# Changing an antibody Fv against a PadR-family protein

The target is the transcription regulator PadR N-terminal domain-containing protein from Actinomycetes.

Target sequence: MRPAILALLVERPMHGYEMIQELDARTNGIWRPSPGSVYPTLQLLEDEGLIEVTAEGGRKSYQLTADGRPEAETAAQNPPWAQFGEDTMSQVQDFRDAAVGIMGALKQVGFSGTPEQRQKALEVLNETKRKLYAILADSE

Starting Fv, numbered sequentially along each chain: VH: QVQLQESGPGLVKPSQTLSLTCSFSGFSLTEPDLTVGWIRQPSGKGLEWLAYIDNKDYKDYNPSLKSRLTISKDTSKNQVSLKITSVTAADTAVYFCARMDHDNIDYWGQGTLVTVSS VL: DIQMTQSTSSLSASVGDRVTITCRASQRIGQYLAWYQQKPGKAVKLLIYYASSLQSGVPSRFSGSGSGTDYTLTISSLQQEDFATYFCQQPFGEVLTFGQGTKLEIK

Backbone model:
Amino acid sequence: MRPAILALLVERPMHGYEMIQELDARTNGIWRPSPGSVYPTLQLLEDEGLIEVTAEGGRKSYQLTADGRPEAETAAQNPPWAQFGEDTMSQVQDFRDAAVGIMGALKQVGFSGTPEQRQKALEVLNETKRKLYAILADSE
Amino acid sequence: QVQLQESGPGLVKPSQTLSLTCSFSGFSLTEPDLTVGWIRQPSGKGLEWLAYIDNKDYKDYNPSLKSRLTISKDTSKNQVSLKITSVTAADTAVYFCARMDHDNIDYWGQGTLVTVSS
Amino acid sequence: DIQMTQSTSSLSASVGDRVTITCRASQRIGQYLAWYQQKPGKAVKLLIYYASSLQSGVPSRFSGSGSGTDYTLTISSLQQEDFATYFCQQPFGEVLTFGQGTKLEIK
């Protein structure tokens, strides 16, 4: 959490909720931190003198101090969200695209299928569910 | 003018599912910094946060109740709904719909009483 | 979970009094603290956010202060319409939590 916050603040001042949204957006939903992980970390960084509050428009924004900038610039060279690189994002997108395709096929069977075709689709769905749970059980 | 209005069944039997609807006006849940959600207050007790939902369908639940809660939205109708499964007498409360802007709950509904009774 | 404690459940005062209501968090909350006013049958109103920022439309007789774990709501000159229940709340932790409330009654 600490390196992520510092790396974001190299770019511009932000408030805590904005940091949550930026991490969510940059990782395409893979990493959306909670307020309970972000705000206590902001408190620790402020206590260490690495960030400071800059209040504008009645909202608490944070910015780097001179003392915080060296660590923040180091974190920005390999930001924590970079571990969700192009290959990782492609895998997540591939999984999502497969799921959307399955939903499309189910809708087609539902609207245009015969009763027999719908029954066969139900059997396929039940088997797929068993196989997916078996995968999770094998990996622990 | 921002307004939120709760709608609920009034009376629910134990083990059933409690369904609540919040209808709101004066804003749309299309802005990234706004969330809408639910808070409850049992008689003579404190307020308890239940869930929030944002413009991207991100859902945040009170962990102690998460297994029984489902929040959803209909952006075109300006509505947010909450379901609580397997209710008991402990779920008897006034239920509030509320809007959060960033970190602040800036508007509340008037609340609706739900009683769980045999 | 961060517990919010309002040690006074009920407080009696007269119109024109200066009233102080306290709230203690079980850990530091970085001034992420809000104060609310609740009246029976009415929508809850936000008074103060970020410990000391006055919500738009709230009379200037309301003020908030505090840091760390200890926070206060002050009403500088109590008015008839200020008799209500007051809650503190924090959005700092994983779970949004509220104080038990302090009921302000006519003396």

Every structure and binding effect described here is computed rather than measured.

## 1. Light Tyr50Phe

On assessment, light Tyr50Phe is predicted to underperform the incumbent, the best design so far, which here is the starting Fv. In CDR-L2, Tyr50 rests against target Arg59 and Lys60. The mutant cannot be placed reliably on the target, so its contacts are unknown. Phenylalanine lacks only the hydroxyl, suggesting that this polar group matters beside the charged patch.

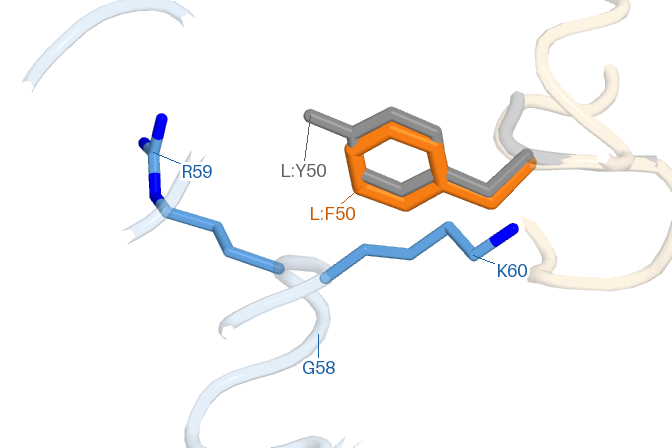
Light Tyr50Phe overlaid on the incumbent's pose, with the old side chain gray, the new one orange and target Gly58, Arg59 and Lys60 blue. Dashes in these pictures mark polar contacts in a single prediction; only those that persist from model to model count as bonds in the text.

## 2. Heavy His102Asp + light Gly30Ala

Compared with the incumbent, heavy His102Asp + light Gly30Ala produces looser predicted binding. His102 in CDR-H3 lies against target His15 and Arg59, hydrogen-bonding to the latter. In CDR-L1, the Gly30 backbone hydrogen-bonds to target Gln43 and Lys60. The mutant yields no dependable structure, and neither change can be blamed individually.

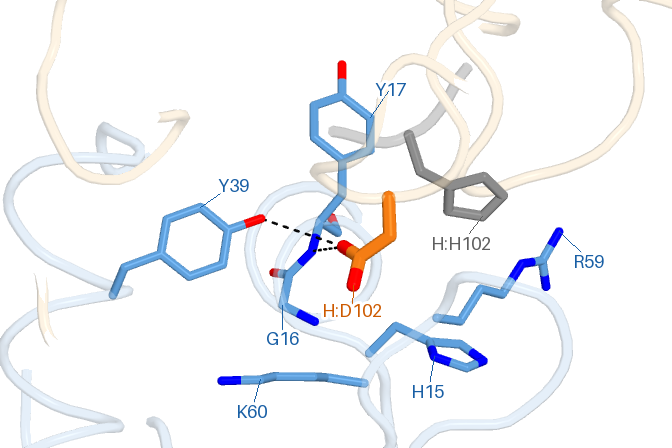
Heavy His102Asp with target His15, Tyr17 and Arg59.

## 3. Light Phe92Leu + Glu94Asp

The thing to know about light Phe92Leu + Glu94Asp is that it weakens the modelled interaction. In CDR-L3, Phe92 covers target Tyr39, Pro40 and Gln43, while Glu94 hydrogen-bonds to target Ser34 and touches Gly36. Leucine may cover that helix less well than a ring, but the paired changes and an uncertain pose leave the cause open.

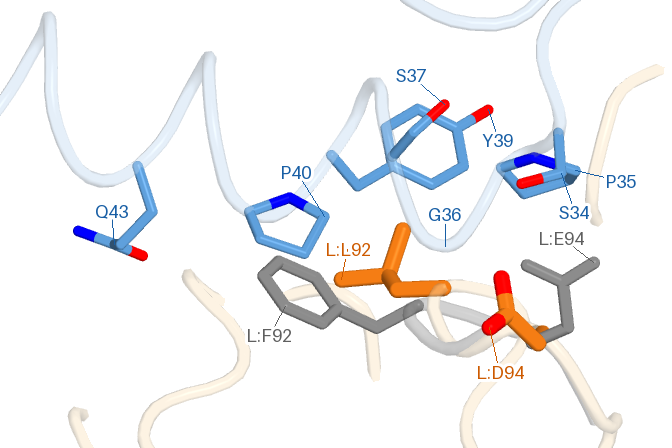
Light Phe92Leu + Glu94Asp overlaid on the incumbent's pose, with target Ser34, Gly36, Tyr39, Pro40 and Gln43.

## 4. Heavy Asp33Leu + Tyr58Glu

With heavy Asp33Leu + Tyr58Glu, the predicted hold on the target is essentially unchanged, and the incumbent stays. In CDR-H1, Asp33 only grazes the target, whereas leucine settles against target Tyr17, Glu18 and Gln21 and bonds to Gln21 through its backbone. In CDR-H2, Glu58 keeps the tyrosine's contact with target Arg32 but brings negative charge near target Asp24. That repulsion may offset the added packing and other gains, including a salt bridge from heavy Asp60 to target Arg32.

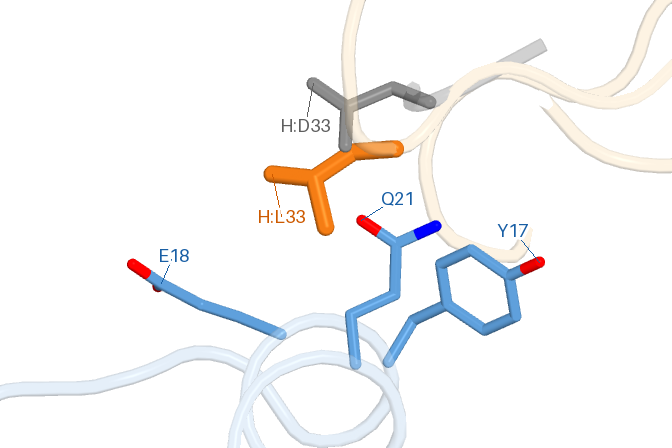
Heavy Asp33Leu with target Tyr17, Glu18 and Gln21.

## 5. Light Tyr50Arg

Against the target, the light Tyr50Arg form is predicted to perform far worse than the incumbent. No trustworthy pose emerges, but a positive charge beside target Arg59 and Lys60 would plausibly be repelled. Like phenylalanine, arginine also gives up the hydroxyl.

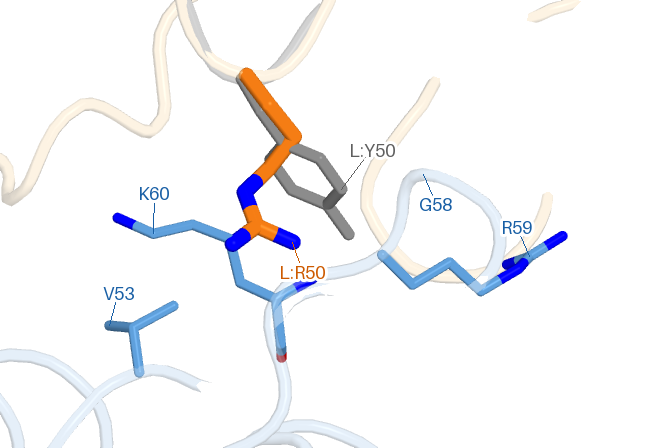
Light Tyr50Arg overlaid on the incumbent's pose, with target Val53, Arg59 and Lys60.

## 6. Heavy Thr35Arg

One would expect the heavy Thr35Arg mutant to bind far more tightly than the incumbent, which it replaces. Threonine at this CDR-H1 position hardly reaches target Tyr17, while arginine lies against it. Hydrogen bonds also appear from heavy Asp33 to target His15 and Gln21, and from heavy Asp54 to target Tyr17. Arginine's length and flat, charged tip suit an aromatic partner, and may help seat the neighbouring loops.

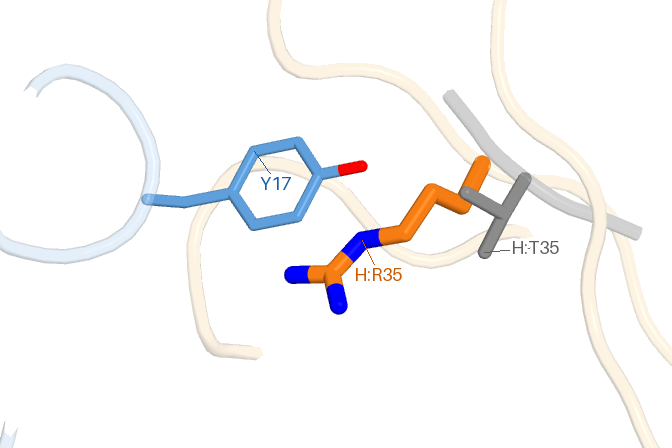
Heavy Thr35Arg with target Tyr17.

## 7. Light Pro91Ser

When assessed, light Pro91Ser underperforms the new incumbent in the prediction. Both residues merely brush target Tyr39, so contacts do not explain the loss. Proline's rigidity may help shape CDR-L3.

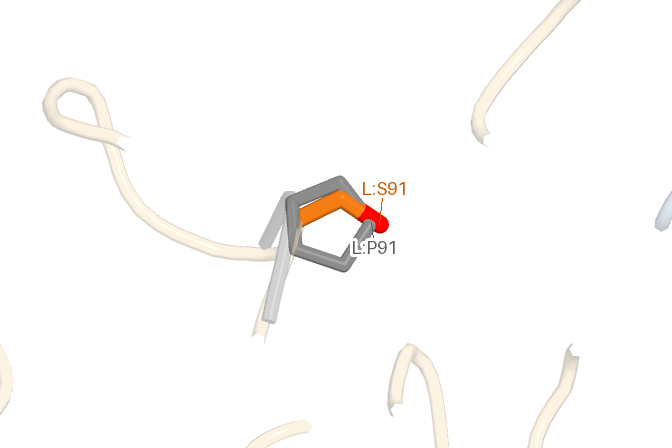
Light Pro91Ser, with the incumbent overlaid on the mutant's pose and no target residue near enough to draw.

## 8. Heavy Lys56Ile + light Glu94Thr

Relative to the incumbent, heavy Lys56Ile + light Glu94Thr gives looser computed binding. Heavy position 56 in CDR-H2 stays peripheral, skimming target Asp24 instead of Gln21 and Ala25. Light Thr94 keeps the hydrogen bond to target Ser34, packs against it and bonds to the target Gly36 backbone. These contacts do not account for the decline, which could come from either change.

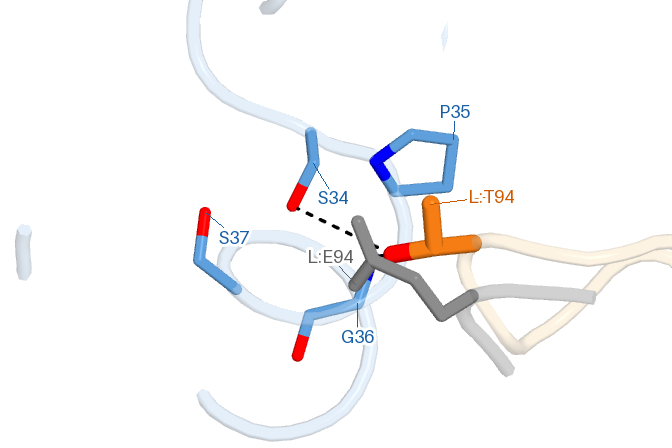
Light Glu94Thr with target Ser34, Pro35, Gly36 and Ser37.

## 9. Light Gly30His

The point about light Gly30His is that it greatly weakens the predicted interaction. Glycine brings its backbone within hydrogen-bonding distance of target Gln43 and Lys60. A bulky ring probably obstructs that approach or distorts the loop, though the mutant's pose is too uncertain to tell.

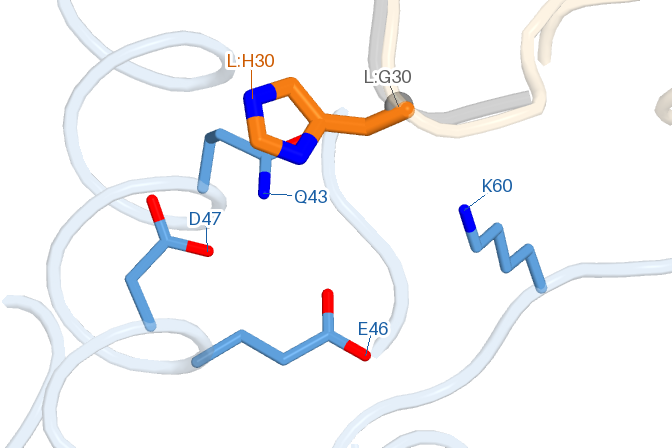
Light Gly30His overlaid on the incumbent's pose, with target Gln43, Glu46, Asp47 and Lys60.

## 10. Heavy Pro32Ser + light Phe92Tyr

With heavy Pro32Ser + light Phe92Tyr, the modelled hold loosens. Heavy position 32 in CDR-H1 scarcely meets target Gln21 in either form. Light Tyr92 retains target Tyr39 and Pro40 but loses Gln43. Heavy Asp103 also stops packing against target Tyr39, and light Tyr50 loses a hydrogen bond to the target Lys60 backbone. Either the added hydroxyl or a more flexible heavy loop could disturb the fit.

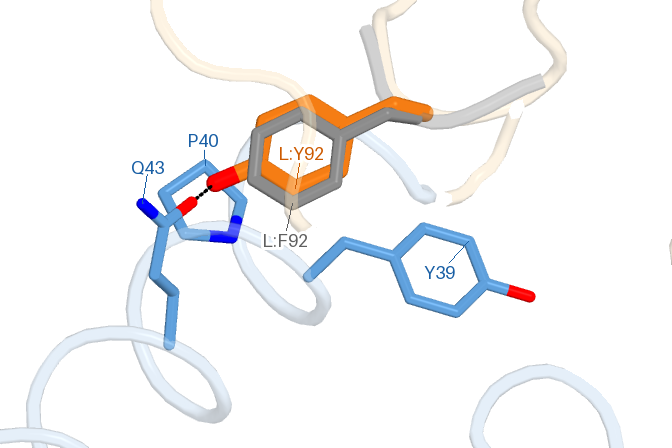
Light Phe92Tyr with target Tyr39, Pro40 and Gln43.

## 11. Heavy Asp54Ser

The heavy Asp54Ser form is computed to perform worse against the target than the incumbent. Asp54 in CDR-H2 forms a salt bridge with target Arg32 and a hydrogen bond with Tyr17. Serine, shorter and neutral, keeps neither. Hydrogen bonds around target His15 and Gln21 also rearrange, but the missing carboxylate is the likeliest cause.

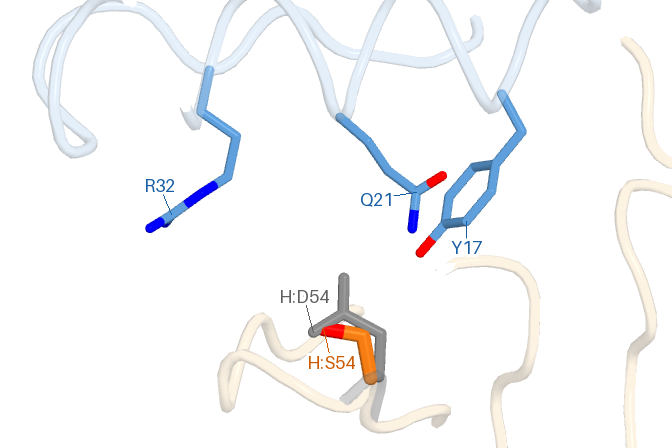
Heavy Asp54Ser with target Tyr17, Gln21 and Arg32.

## 12. Light Gly30Ala + Glu94Asp

One would expect light Gly30Ala + Glu94Asp to bind about as tightly as the incumbent, which stays. Ala30 keeps the backbone bond to target Lys60 and trades the one to Gln43 for packing. Asp94 still bonds to target Ser34 and adds the Gly36 backbone, while heavy Asp33 loses its backbone bond to target Gln21. Together, an added methyl and a shorter acid appear tolerable.

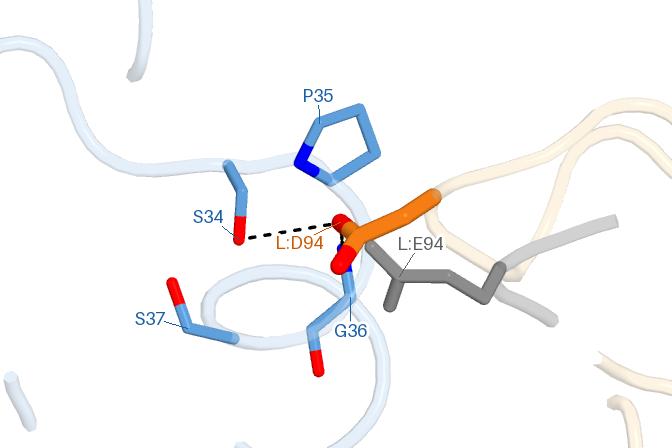
Light Glu94Asp with target Ser34, Pro35, Gly36 and Ser37.

## 13. Heavy Asp33Leu + light Pro91Ser

On assessment, heavy Asp33Leu + light Pro91Ser is predicted to outperform the incumbent, and both changes carry forward. Leu33 exchanges hydrogen bonds to target His15 and Gln21 for packing against target Tyr17 and Glu18. Ser91 remains at the fringe of target Tyr39. Heavy Asp103 takes over from heavy His102 in hydrogen-bonding to target His15.

Because Pro91Ser alone loses to this same incumbent in mutant 7, the gain points to leucine, whose nonpolar surface probably suits the target's ring better than a charge does.

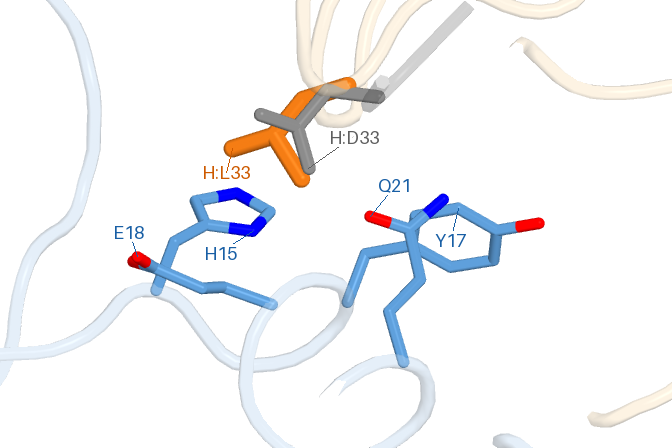
Heavy Asp33Leu with target His15, Tyr17, Glu18 and Gln21.

## 14. Heavy Asp101His + Asp103Asn

Compared with the new incumbent, heavy Asp101His + Asp103Asn produces far looser predicted binding. In CDR-H3, Asp101 pairs with the charge of target Arg59, and Asp103 hydrogen-bonds to target His15 and Tyr39. The mutant has no reliable placement. Removing negative charge beside a basic patch is a plausible cause, although each change's share is unknown.

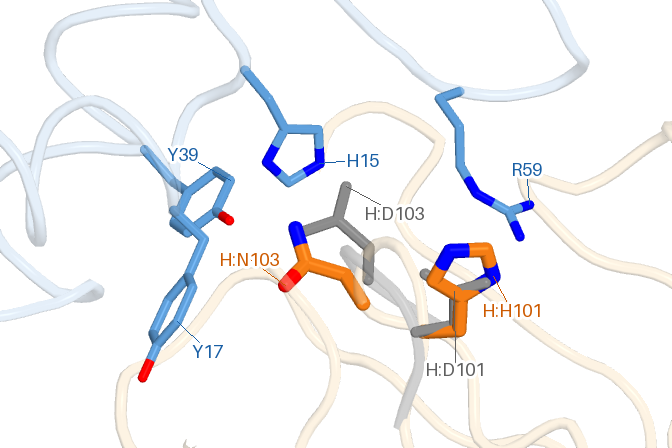
Heavy Asp101His + Asp103Asn overlaid on the incumbent's pose, with target His15, Tyr17, Tyr39 and Arg59.

## 15. Heavy Asp54Tyr

What matters about heavy Asp54Tyr is that it severely weakens the computed interaction. Asp54 now hydrogen-bonds to target Tyr17 and Gln21 while bridging to Arg32. The mutant's contacts cannot be established. Tyrosine removes the charge, as serine does, and may also crowd the site.

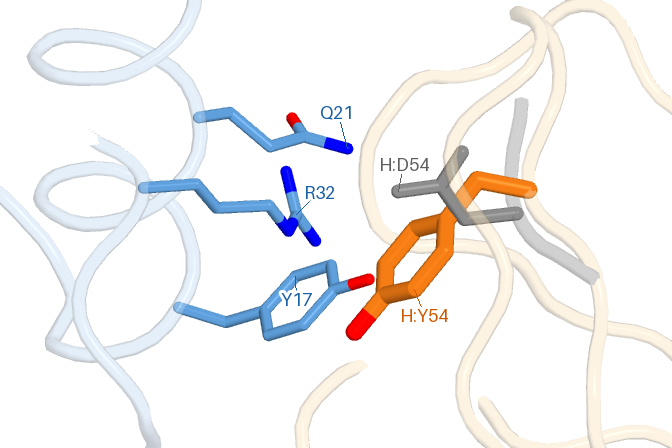
Heavy Asp54Tyr overlaid on the incumbent's pose, with target Tyr17, Gln21 and Arg32.

## 16. Heavy Asp103Leu

With heavy Asp103Leu, the predicted hold loosens drastically, and no convincing complex emerges. A leucine side chain cannot reproduce aspartate's hydrogen bonds to target His15 and Tyr39. Read alongside mutant 14, this suggests a need for a polar group, perhaps specifically a carboxylate.

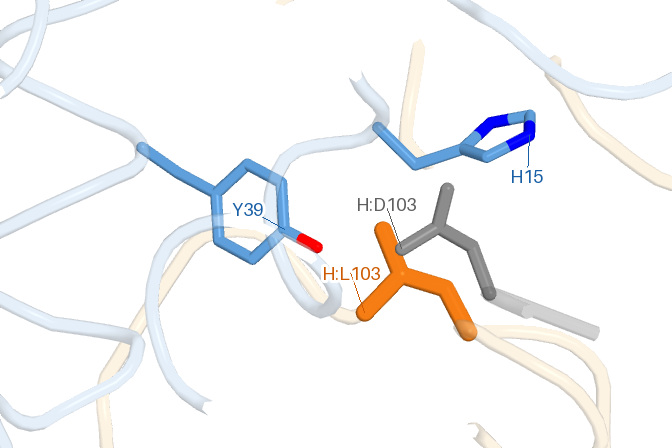
Heavy Asp103Leu with target His15 and Tyr39.

## 17. Heavy His102Asp

Against the target, the heavy His102Asp form is predicted to perform better than the incumbent, and replaces it. Asp102 stays against target His15, gives up target Arg59 and hydrogen-bonds to the target Tyr17 backbone. Tyr17 lies near the start of a helix, where exposed amides often welcome a carboxylate. Heavy Leu33 and Asp101 gain packing against target Arg59, while heavy Asp103 loses its bond to target His15.

The same change is part of losing mutant 2, so its partner there, or the changes adopted since, may explain the difference.

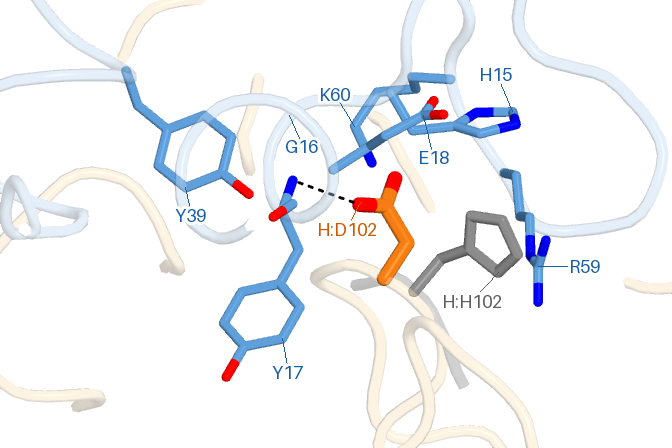
Heavy His102Asp with target His15, Gly16, Tyr17 and Arg59.

## The resulting design

Mutant 17 is the best overall, with far better predicted binding than the start. It carries heavy Asp33Leu + Thr35Arg + His102Asp and light Pro91Ser, and its interface is modelled with confidence.

Final Fv: VH: QVQLQESGPGLVKPSQTLSLTCSFSGFSLTEPLLRVGWIRQPSGKGLEWLAYIDNKDYKDYNPSLKSRLTISKDTSKNQVSLKITSVTAADTAVYFCARMDDDNIDYWGQGTLVTVSS VL: DIQMTQSTSSLSASVGDRVTITCRASQRIGQYLAWYQQKPGKAVKLLIYYASSLQSGVPSRFSGSGSGTDYTLTISSLQQEDFATYFCQQSFGEVLTFGQGTKLEIK

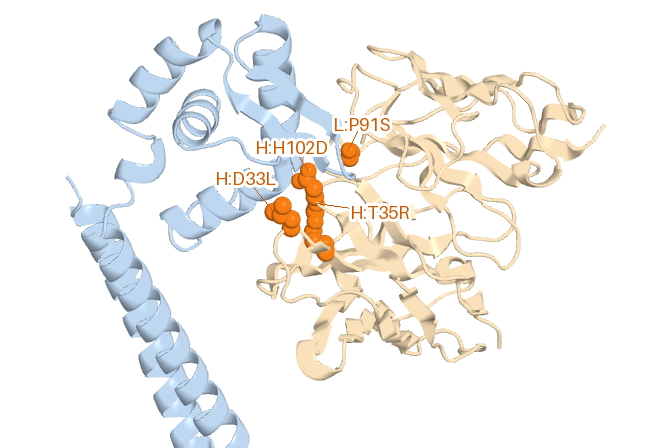
The whole final complex, with the target pale blue, the binder pale orange and side chains that differ from the start as orange spheres.

## What this target wants

Around target Tyr17, the predictions favor side chains that reach and pack: arginine at heavy 35, the largest single gain, and leucine at heavy 33. They favor aspartate at heavy 54, facing target Arg32, and an acidic run at heavy 101 to 103. In the final model, that run forms salt bridges with target Arg59 and Lys60 and bonds to the target Tyr17 backbone.

On the light chain, they favor Phe92 against the target's Tyr39 helix and Tyr50, which ends up hydrogen-bonded to target Glu46. A small residue at light 30 and an acid at light 94 appear suitable. Light Ser91 is carried along with no evidence of a benefit of its own.

The predictions argue most strongly against bulk at light 30 or heavy 54, positive charge at light 50, and stripping the acids from CDR-H3.